Target, an SH3b domain-containing protein from Nitrospirota: MRDVDGDVHWIYKKLITKKYKCAVVKTDTANVRTGPGTGYGQNSFSPAQKYDSFKIVQTKSSWVKVVDEFGDRGWIFKNLLWIQ

Starting antibody Fv: VH: QVQLQQSDAELVKPGASVKISCKASGYTGTRLIIHWVKQKPEQGLEWIGYINVYNDLKKYNEKFKGKATLTADKSSSTAYMQLNSLTSEDSAVYFCKMSPSRYWGQGTTLTVSS VL: DIVMTQSQKFMSTSLGNRVSVTCKASQNIEEAVAWFQQKPGQSPKTLIYSASKRHSGVPDRFTGSGSGTDFTLTINNVQSEDLAEYFCQQSEDDALTFGGGTKLEIK

Computed backbone of the complex, before any changes:
């Protein structure tokens, strides 16, 4: 029987070995934009909610392009995320 | 199981308006984004716009601004599309779909006839 | 607008064969492509998303490949129920655009 720490360690290890380029929203909400900057408007799945997790597909300056499990894409300000 | 249930087929006269509904059921996510798509057999698929049902964020294809109006009722997880000033060019099957690569509704046939 | 082009409007094949449906984007869209199947009188059904990920319940004889501008839907071991129209969709931006469709027929 795996303990709780073993299960968490396994999940975290799998994310690291497969790809450490993951992002988790740390704020209550995070605007998701059509481009890397505050001059870009919000996209269809904005805002992201706290603990929403994404694959990172690109980083440009302080902006991170993310994709979710369903293929939704957008840019989030880096300081709103835990990046691993 | 997630389903998008659209309202029934409509037969209307030119100049009228119609409101097509799309209700999401079985959905447990924190966001519900509904895209609307027009299909005519000869012209393929055209994107009309989307609405985020829970925060009312929306975007229109420029071609459909003034023609289509997107609204939502978050308490019932239902999106609506109103089509105004109908002509025969508006006769088509209209689909709602979950964004961007997920479920499709069954379609609503609109026939505009004198 | 991002233009999605399916250069073949019709394709013919025989049962059991492999067919490939192609789709070209007018600009780099990374992996932001989905493939749909539509049978006459029915709504579209999602087959593939994110270029290569199979949607739930889709048989593994359907595979997607490509990135950037060139994308392919491959149907292995074609069966009679695969007679349909297939089209691609880009979602690199949230203003969706669709390919013109490819109708698959069996000789």
């Amino acid at each position: 029987m795996r303990d709780v720490d073993g299960d968490v360690h396994w999940i975290y290890k799998k994310l690291i070995t497969k790809k450490y380029k993951c992002a988790v929203v740390k704020t209550d909400t995070a605007n998701v934009r059509t481009g890397p900057g505050t001059g870009y408007g919000q996209n269809s799945f904005s805002p992201a909610q706290k603990y929403d997790s994404f694959k990172i597909v690109q980083t440009k300056s302080s902006w991170v392009k993310v994709v979710d499990e369903f293929g939704d894409r957008g840019w989030i300000f880096k300081n709103l995320l835990w990046i691993q | 199981q997630v389903q998008l249930q659209q309202s029934d087929a409509e037969l209307v006269k030119p100049g009228a308006s119609v409101k097509i509904s799309c209700k999401a059921s079985g959905y447990t996510g924190t966001r519900l984004i509904i895209h609307w798509v027009k299909q005519k057999p000869e012209q393929g698929l055209e994107w009309i716009g989307y609405i985020n049902v829970y925060n009312d964020l929306k975007k229109y294809n420029e071609k459909f601004k003034g023609k289509a109006t997107l609204t939502a009722d978050k308490s019932s997880s239902t999106a609506y599309m109103q089509l105004n000033s109908l002509t025969s060019e508006d006769s088509a099957v209209y689909f709602c779909k979950m964004s961007p690569s997920r479920y499709w509704g069954q379609g609503t046939t609109l026939t505009v006839s004198s | 607008d991002i233009v999605m082009t399916q250069s073949q409007k019709f394709m013919s094949t025989s049962l059991g064969n492999r067919v490939s449906v192609t789709c070209k984007a007018s600009q780099n869209i990374e992996e932001a492509v989905a493939w749909f199947q539509q049978k006459p009188g029915q709504s579209p059904k999602t087959l593939i998303y994110s270029a290569s990920k199979r949607h739930s319940g889709v048989p593994d004889r359907f595979t997607g490949s490509g990135s950037g501008t060139d994308f392919t839907l491959t149907i292995n071991n074609v069966q009679s129920e695969d007679l349909a129209e297939y089209f691609c969709q880009q979602s690199e931006d949230d203003a969706l655009t669709f390919g013109g469709g490819t109708k698959l027929e069996i000789k």

The site comprised target strand residues D52, F54, K55, K65, D68 and G71–R73, and loop residues T34, Q42–P47, E69 and F70. Numbering is sequential along each chain. Binder residues are marked heavy or light; all others are the target's. Every structure and reported effect came from computational prediction, not measurement.

## Mutant 1

The mutations were heavy I to R at position 33 and light E to M at position 92. Heavy I33 had packed against S44 and F45, and light E92 had formed a salt bridge with K65. The modelled interface deteriorated sharply, leaving no reliable pose. Crowding a charge against F45 or losing the bridge may have been responsible.

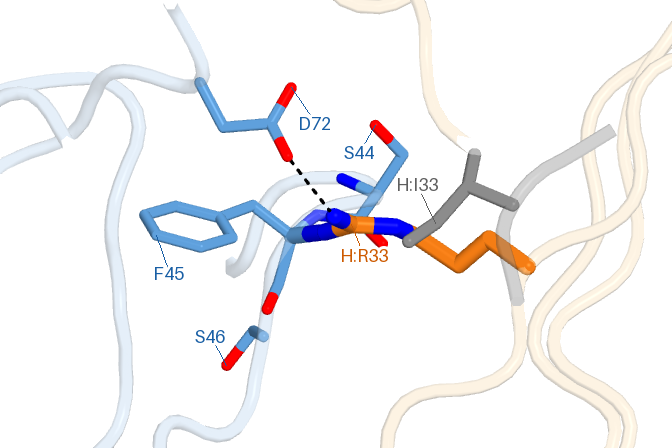
Heavy I to R at position 33 near target S44 and F45, with the old side chain gray, the new one orange and the target blue. The close-ups each come from a single predicted structure, whose polar contacts are dashed; the discussion ignores those that don't recur across predictions.

## Mutant 2

Heavy T to A at position 30 accompanied heavy N to S at position 52. The threonine had grazed Q49; the asparagine had hydrogen-bonded to the S44 backbone. The modelled interface deteriorated. Heavy A30 still grazed Q49, but heavy S52 only brushed S44, probably too short for the bond.

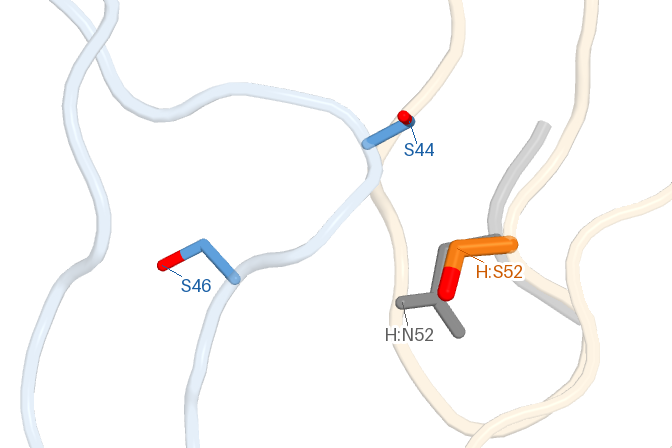
Heavy N to S at position 52, with target S44 and S46.

## Mutant 3

Heavy P100, resting on G71 and D72, became N, and light A32, resting on R73, became R. A large deterioration followed, with no dependable pose. Two arginines may have repelled each other, or the heavy loop may have needed proline's rigidity.

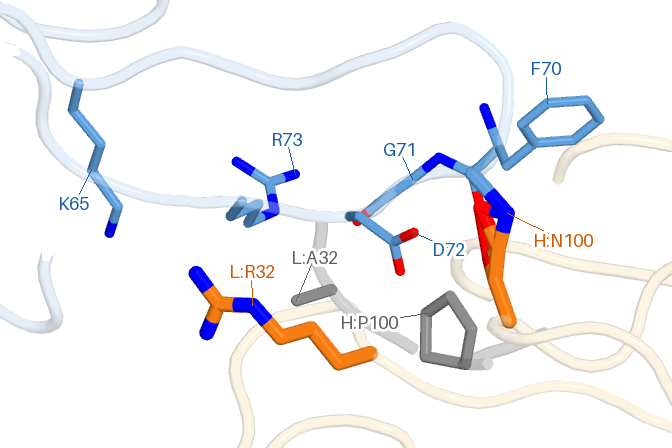
Heavy P to N at position 100 and light A to R at position 32, with target G71–R73.

## Mutant 4

This mutant combined heavy I to V at position 33 with light E to D at position 30. The old residues had, respectively, packed against S44 and F45 and bridged to K65 and R73. The modelled interface improved, making this the running best. Heavy V33 touched S44, while light D30 only skimmed R73. The reduced contacts did not explain the gain.

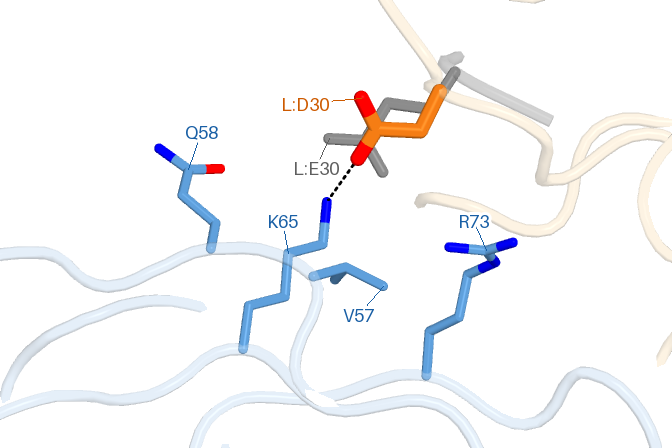
Light E to D at position 30, with target K65 and R73.

## Mutant 5

Two heavy arginines changed: R to W at position 31 and R to E at position 102. The first had contacted F45 and paired with D52 and D68; the second had lain against F70. The modelled interface deteriorated markedly. Heavy W31 kept only F45, and heavy E102 made no stable contact. Losing positive charge near an acidic surface was a plausible cause.

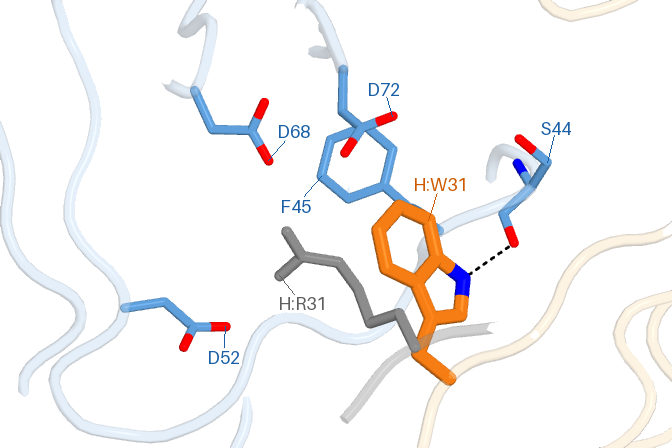
Heavy R to W at position 31, with target F45, D52 and D68.

## Mutant 6

Heavy L to F at position 32, previously without steady contact, joined heavy S to Q at position 99, which had grazed D72. The modelled interface improved, and both mutations were kept. Heavy Q99 hydrogen-bonded to S44 and D72, light D94 gained a bond to S44, and heavy F32 stayed clear of the target. Glutamine's longer reach probably helped.

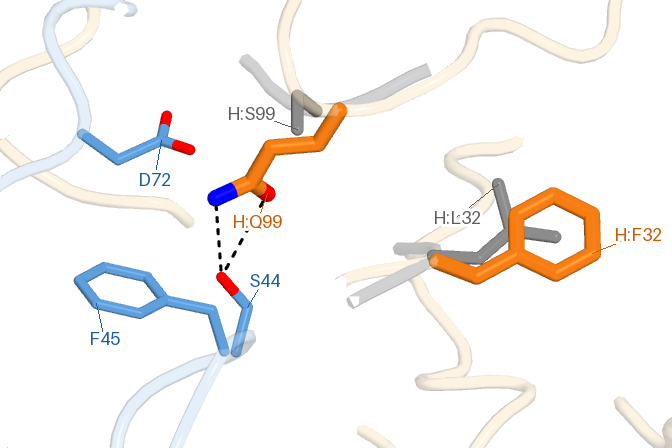
Heavy S to Q at position 99 and L to F at position 32, with target S44 and D72.

## Mutant 7

The heavy chain received V to L at position 33, which lay against S44 and F45, and N to G at position 52, which bonded to the S44 backbone. The deterioration was severe, and no credible pose emerged. Glycine could not supply the side-chain bond, and leucine may have fitted poorly.

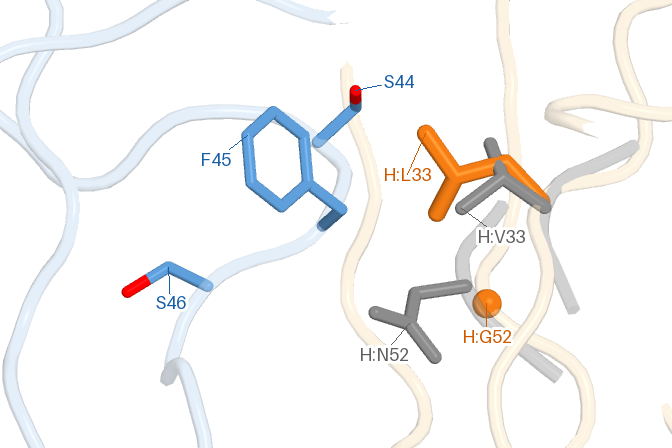
Heavy V to L at position 33 and N to G at position 52, overlaid on the earlier pose near target S44–S46.

## Mutant 8

Heavy N to A at position 52 was paired with light D to G at position 94. Both original residues had hydrogen-bonded to S44, and light D94 had also touched N43. The modelled interface deteriorated greatly, with the pose unresolved. Removing polar anchors on both chains likely released this target loop.

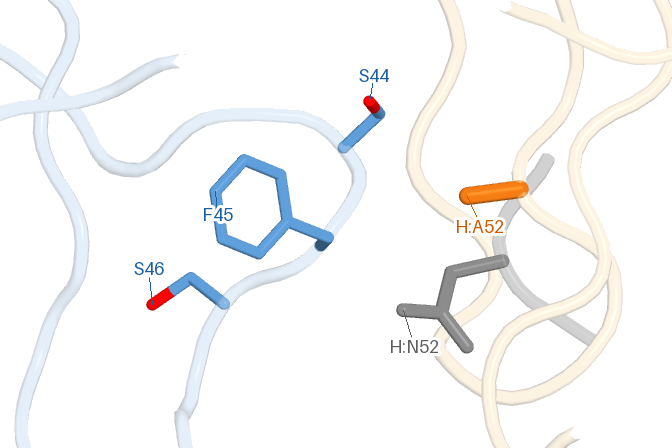
Heavy N to A at position 52, with target S44–S46.

## Mutant 9

The mutations were heavy Y to L at position 50 and light S to Y at position 91. Heavy Y50 had packed against S44 and bonded to its backbone; light S91 had skimmed G71 and R73. The modelled interface deteriorated steeply. Light Y91 pressed against G71 and R73, but heavy L50 offered only packing, and heavy Q99 also lost its S44 bond. Those lost bonds may have outweighed the added contacts.

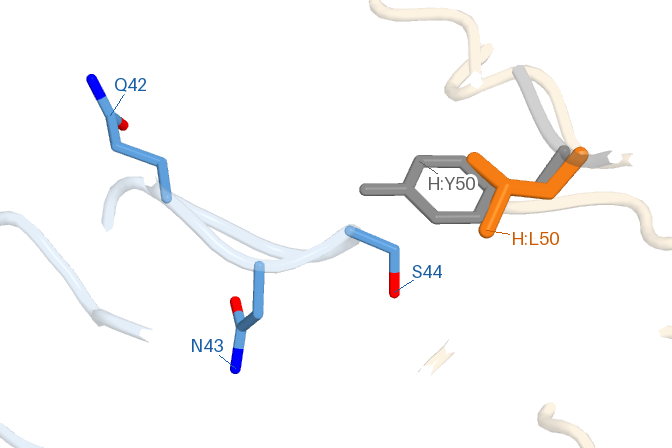
Heavy Y to L at position 50, with target Q42–S44.

## Mutant 10

Heavy S to W at position 101 and light D to S at position 93 replaced residues without stable target contacts. An improved modelled interface made this the running best. Heavy W101 lay against E69 and F70 and bonded to the F70 backbone, while light S93 remained unengaged. The large ring probably covered unused surface, although light Y49 lost F70 and heavy Q99 lost S44.

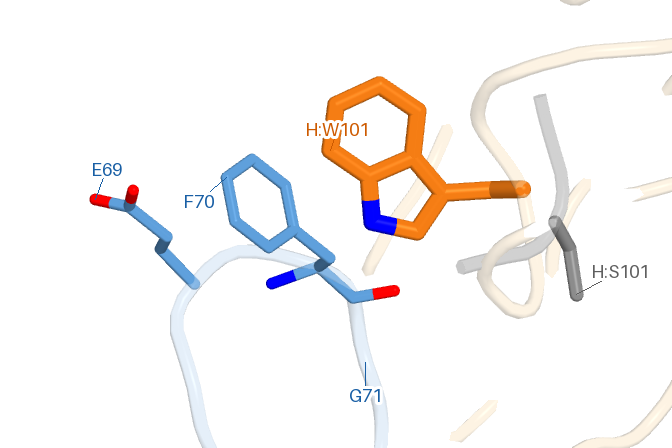
Heavy S to W at position 101, with target E69–G71.

## Mutant 11

Heavy V to Y at position 33 came with heavy Y to S at position 50. The valine had touched S44 and F45; the tyrosine had held the S44 backbone. The modelled interface deteriorated. Heavy Y33 added a hydrogen bond to D72, and heavy S50 bonded to S44, but without the former packing or backbone bond. Serine apparently could not replace the ring.

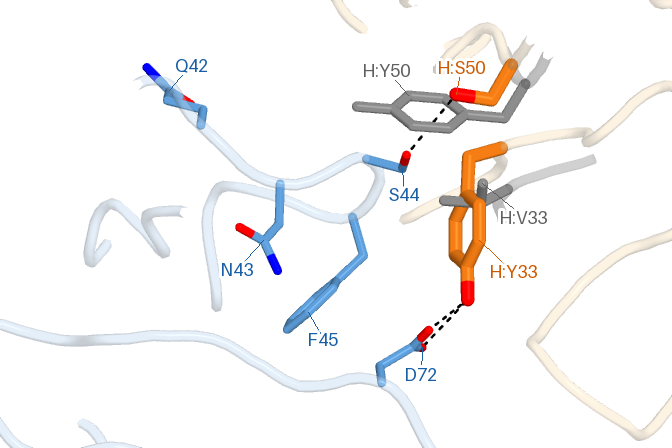
Heavy V to Y at position 33 and Y to S at position 50, with target S44, F45 and D72.

## Mutant 12

The light chain took A to K at position 32, which rested on R73, and E to M at position 92, which bridged K65 and R73. The modelled interface deteriorated drastically and yielded no trustworthy pose. Adding a positive charge while removing a negative one likely disfavored this basic patch.

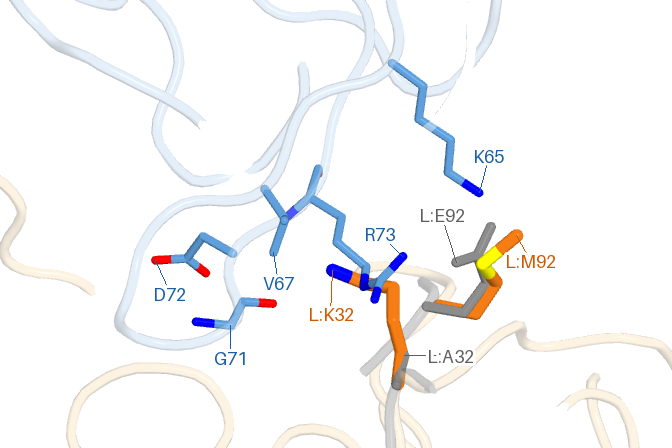
Light A to K at position 32 and E to M at position 92, overlaid on the earlier pose near target K65 and R73.

## Mutant 13

Heavy R to V at position 31 accompanied light S to E at position 91. The arginine had contacted F45 and F54 and paired with D68; the serine had brushed G71 and R73. Deterioration followed. Heavy V31 lost all steady contact, and light E91 merely grazed R73. Valine presumably lacked the necessary length and charge.

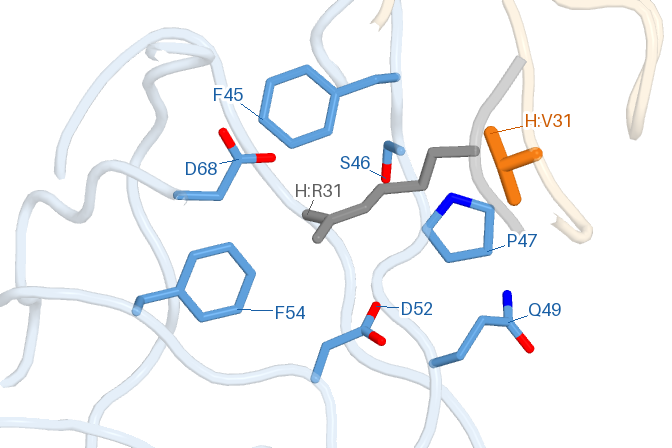
Heavy R to V at position 31, with target F45, F54 and D68.

## Mutant 14

The heavy mutations were Y to R at position 54, which had no steady contact, and R to H at position 102, which lay against F70. The modelled interface improved, and both were carried forward. Heavy H102 bonded to the F70 backbone, heavy R31 gained a bridge to D72, and heavy Q99 bonded to S44 and D72. These links may explain the gain, though heavy R54, still without contact, could have contributed indirectly.

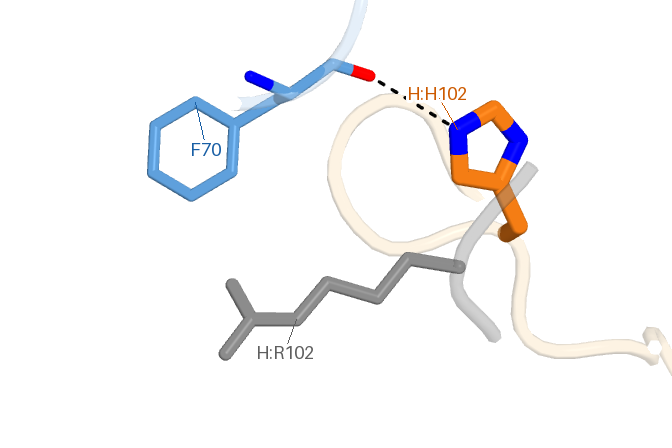
Heavy R to H at position 102, with target F70.

## Mutant 15

Heavy V to K at position 33 was combined with light D to M at position 94. The valine had contacted S44 and F45; the aspartate had touched N43 and bonded to the S44 backbone. The modelled interface deteriorated sharply, and no pose was convincing. Lysine may have crowded the loop, while methionine could not replace the carboxylate's bond.

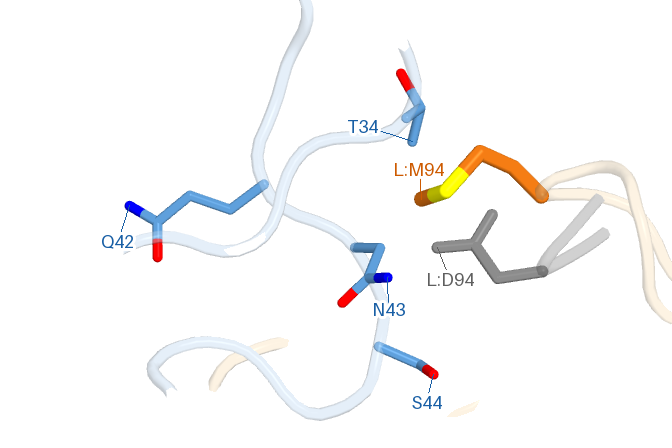
Heavy V to K at position 33 and light D to M at position 94, overlaid on the earlier pose near target N43 and S44.

## Overall best design

Mutant 14 had a confidently predicted interface, greatly improved over the start. It carried heavy F32, V33, R54, Q99, W101 and H102, and light D30 and S93.

Its sequence: VH: QVQLQQSDAELVKPGASVKISCKASGYTGTRFVIHWVKQKPEQGLEWIGYINVRNDLKKYNEKFKGKATLTADKSSSTAYMQLNSLTSEDSAVYFCKMQPWHYWGQGTTLTVSS VL: DIVMTQSQKFMSTSLGNRVSVTCKASQNIDEAVAWFQQKPGQSPKTLIYSASKRHSGVPDRFTGSGSGTDFTLTINNVQSEDLAEYFCQQSESDALTFGGGTKLEIK

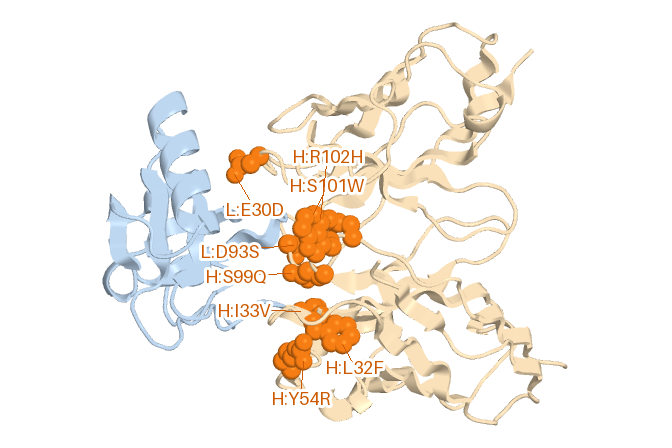
The final complex, with the target pale blue, the binder pale orange and side chains differing from the start as orange spheres.

Because mutations came in pairs, individual contributions remained inferences. The predictions favored hydrogen-bonding side chains around S44 (heavy Y50, N52 and Q99, and light D94), with compact heavy V33 against S44 and F45. They favored a long cation, heavy R31, for D52, D68 and D72, and acidic light D30 and E92 for the K65–R73 patch. At F70, they favored heavy P100 and aromatic W101 for packing, with heavy H102 bonding to the backbone.

The predictions disfavored mutants that removed the S44 bonds or salt bridges, placed longer side chains at heavy position 33, or replaced small light A32 with a positive residue beside R73.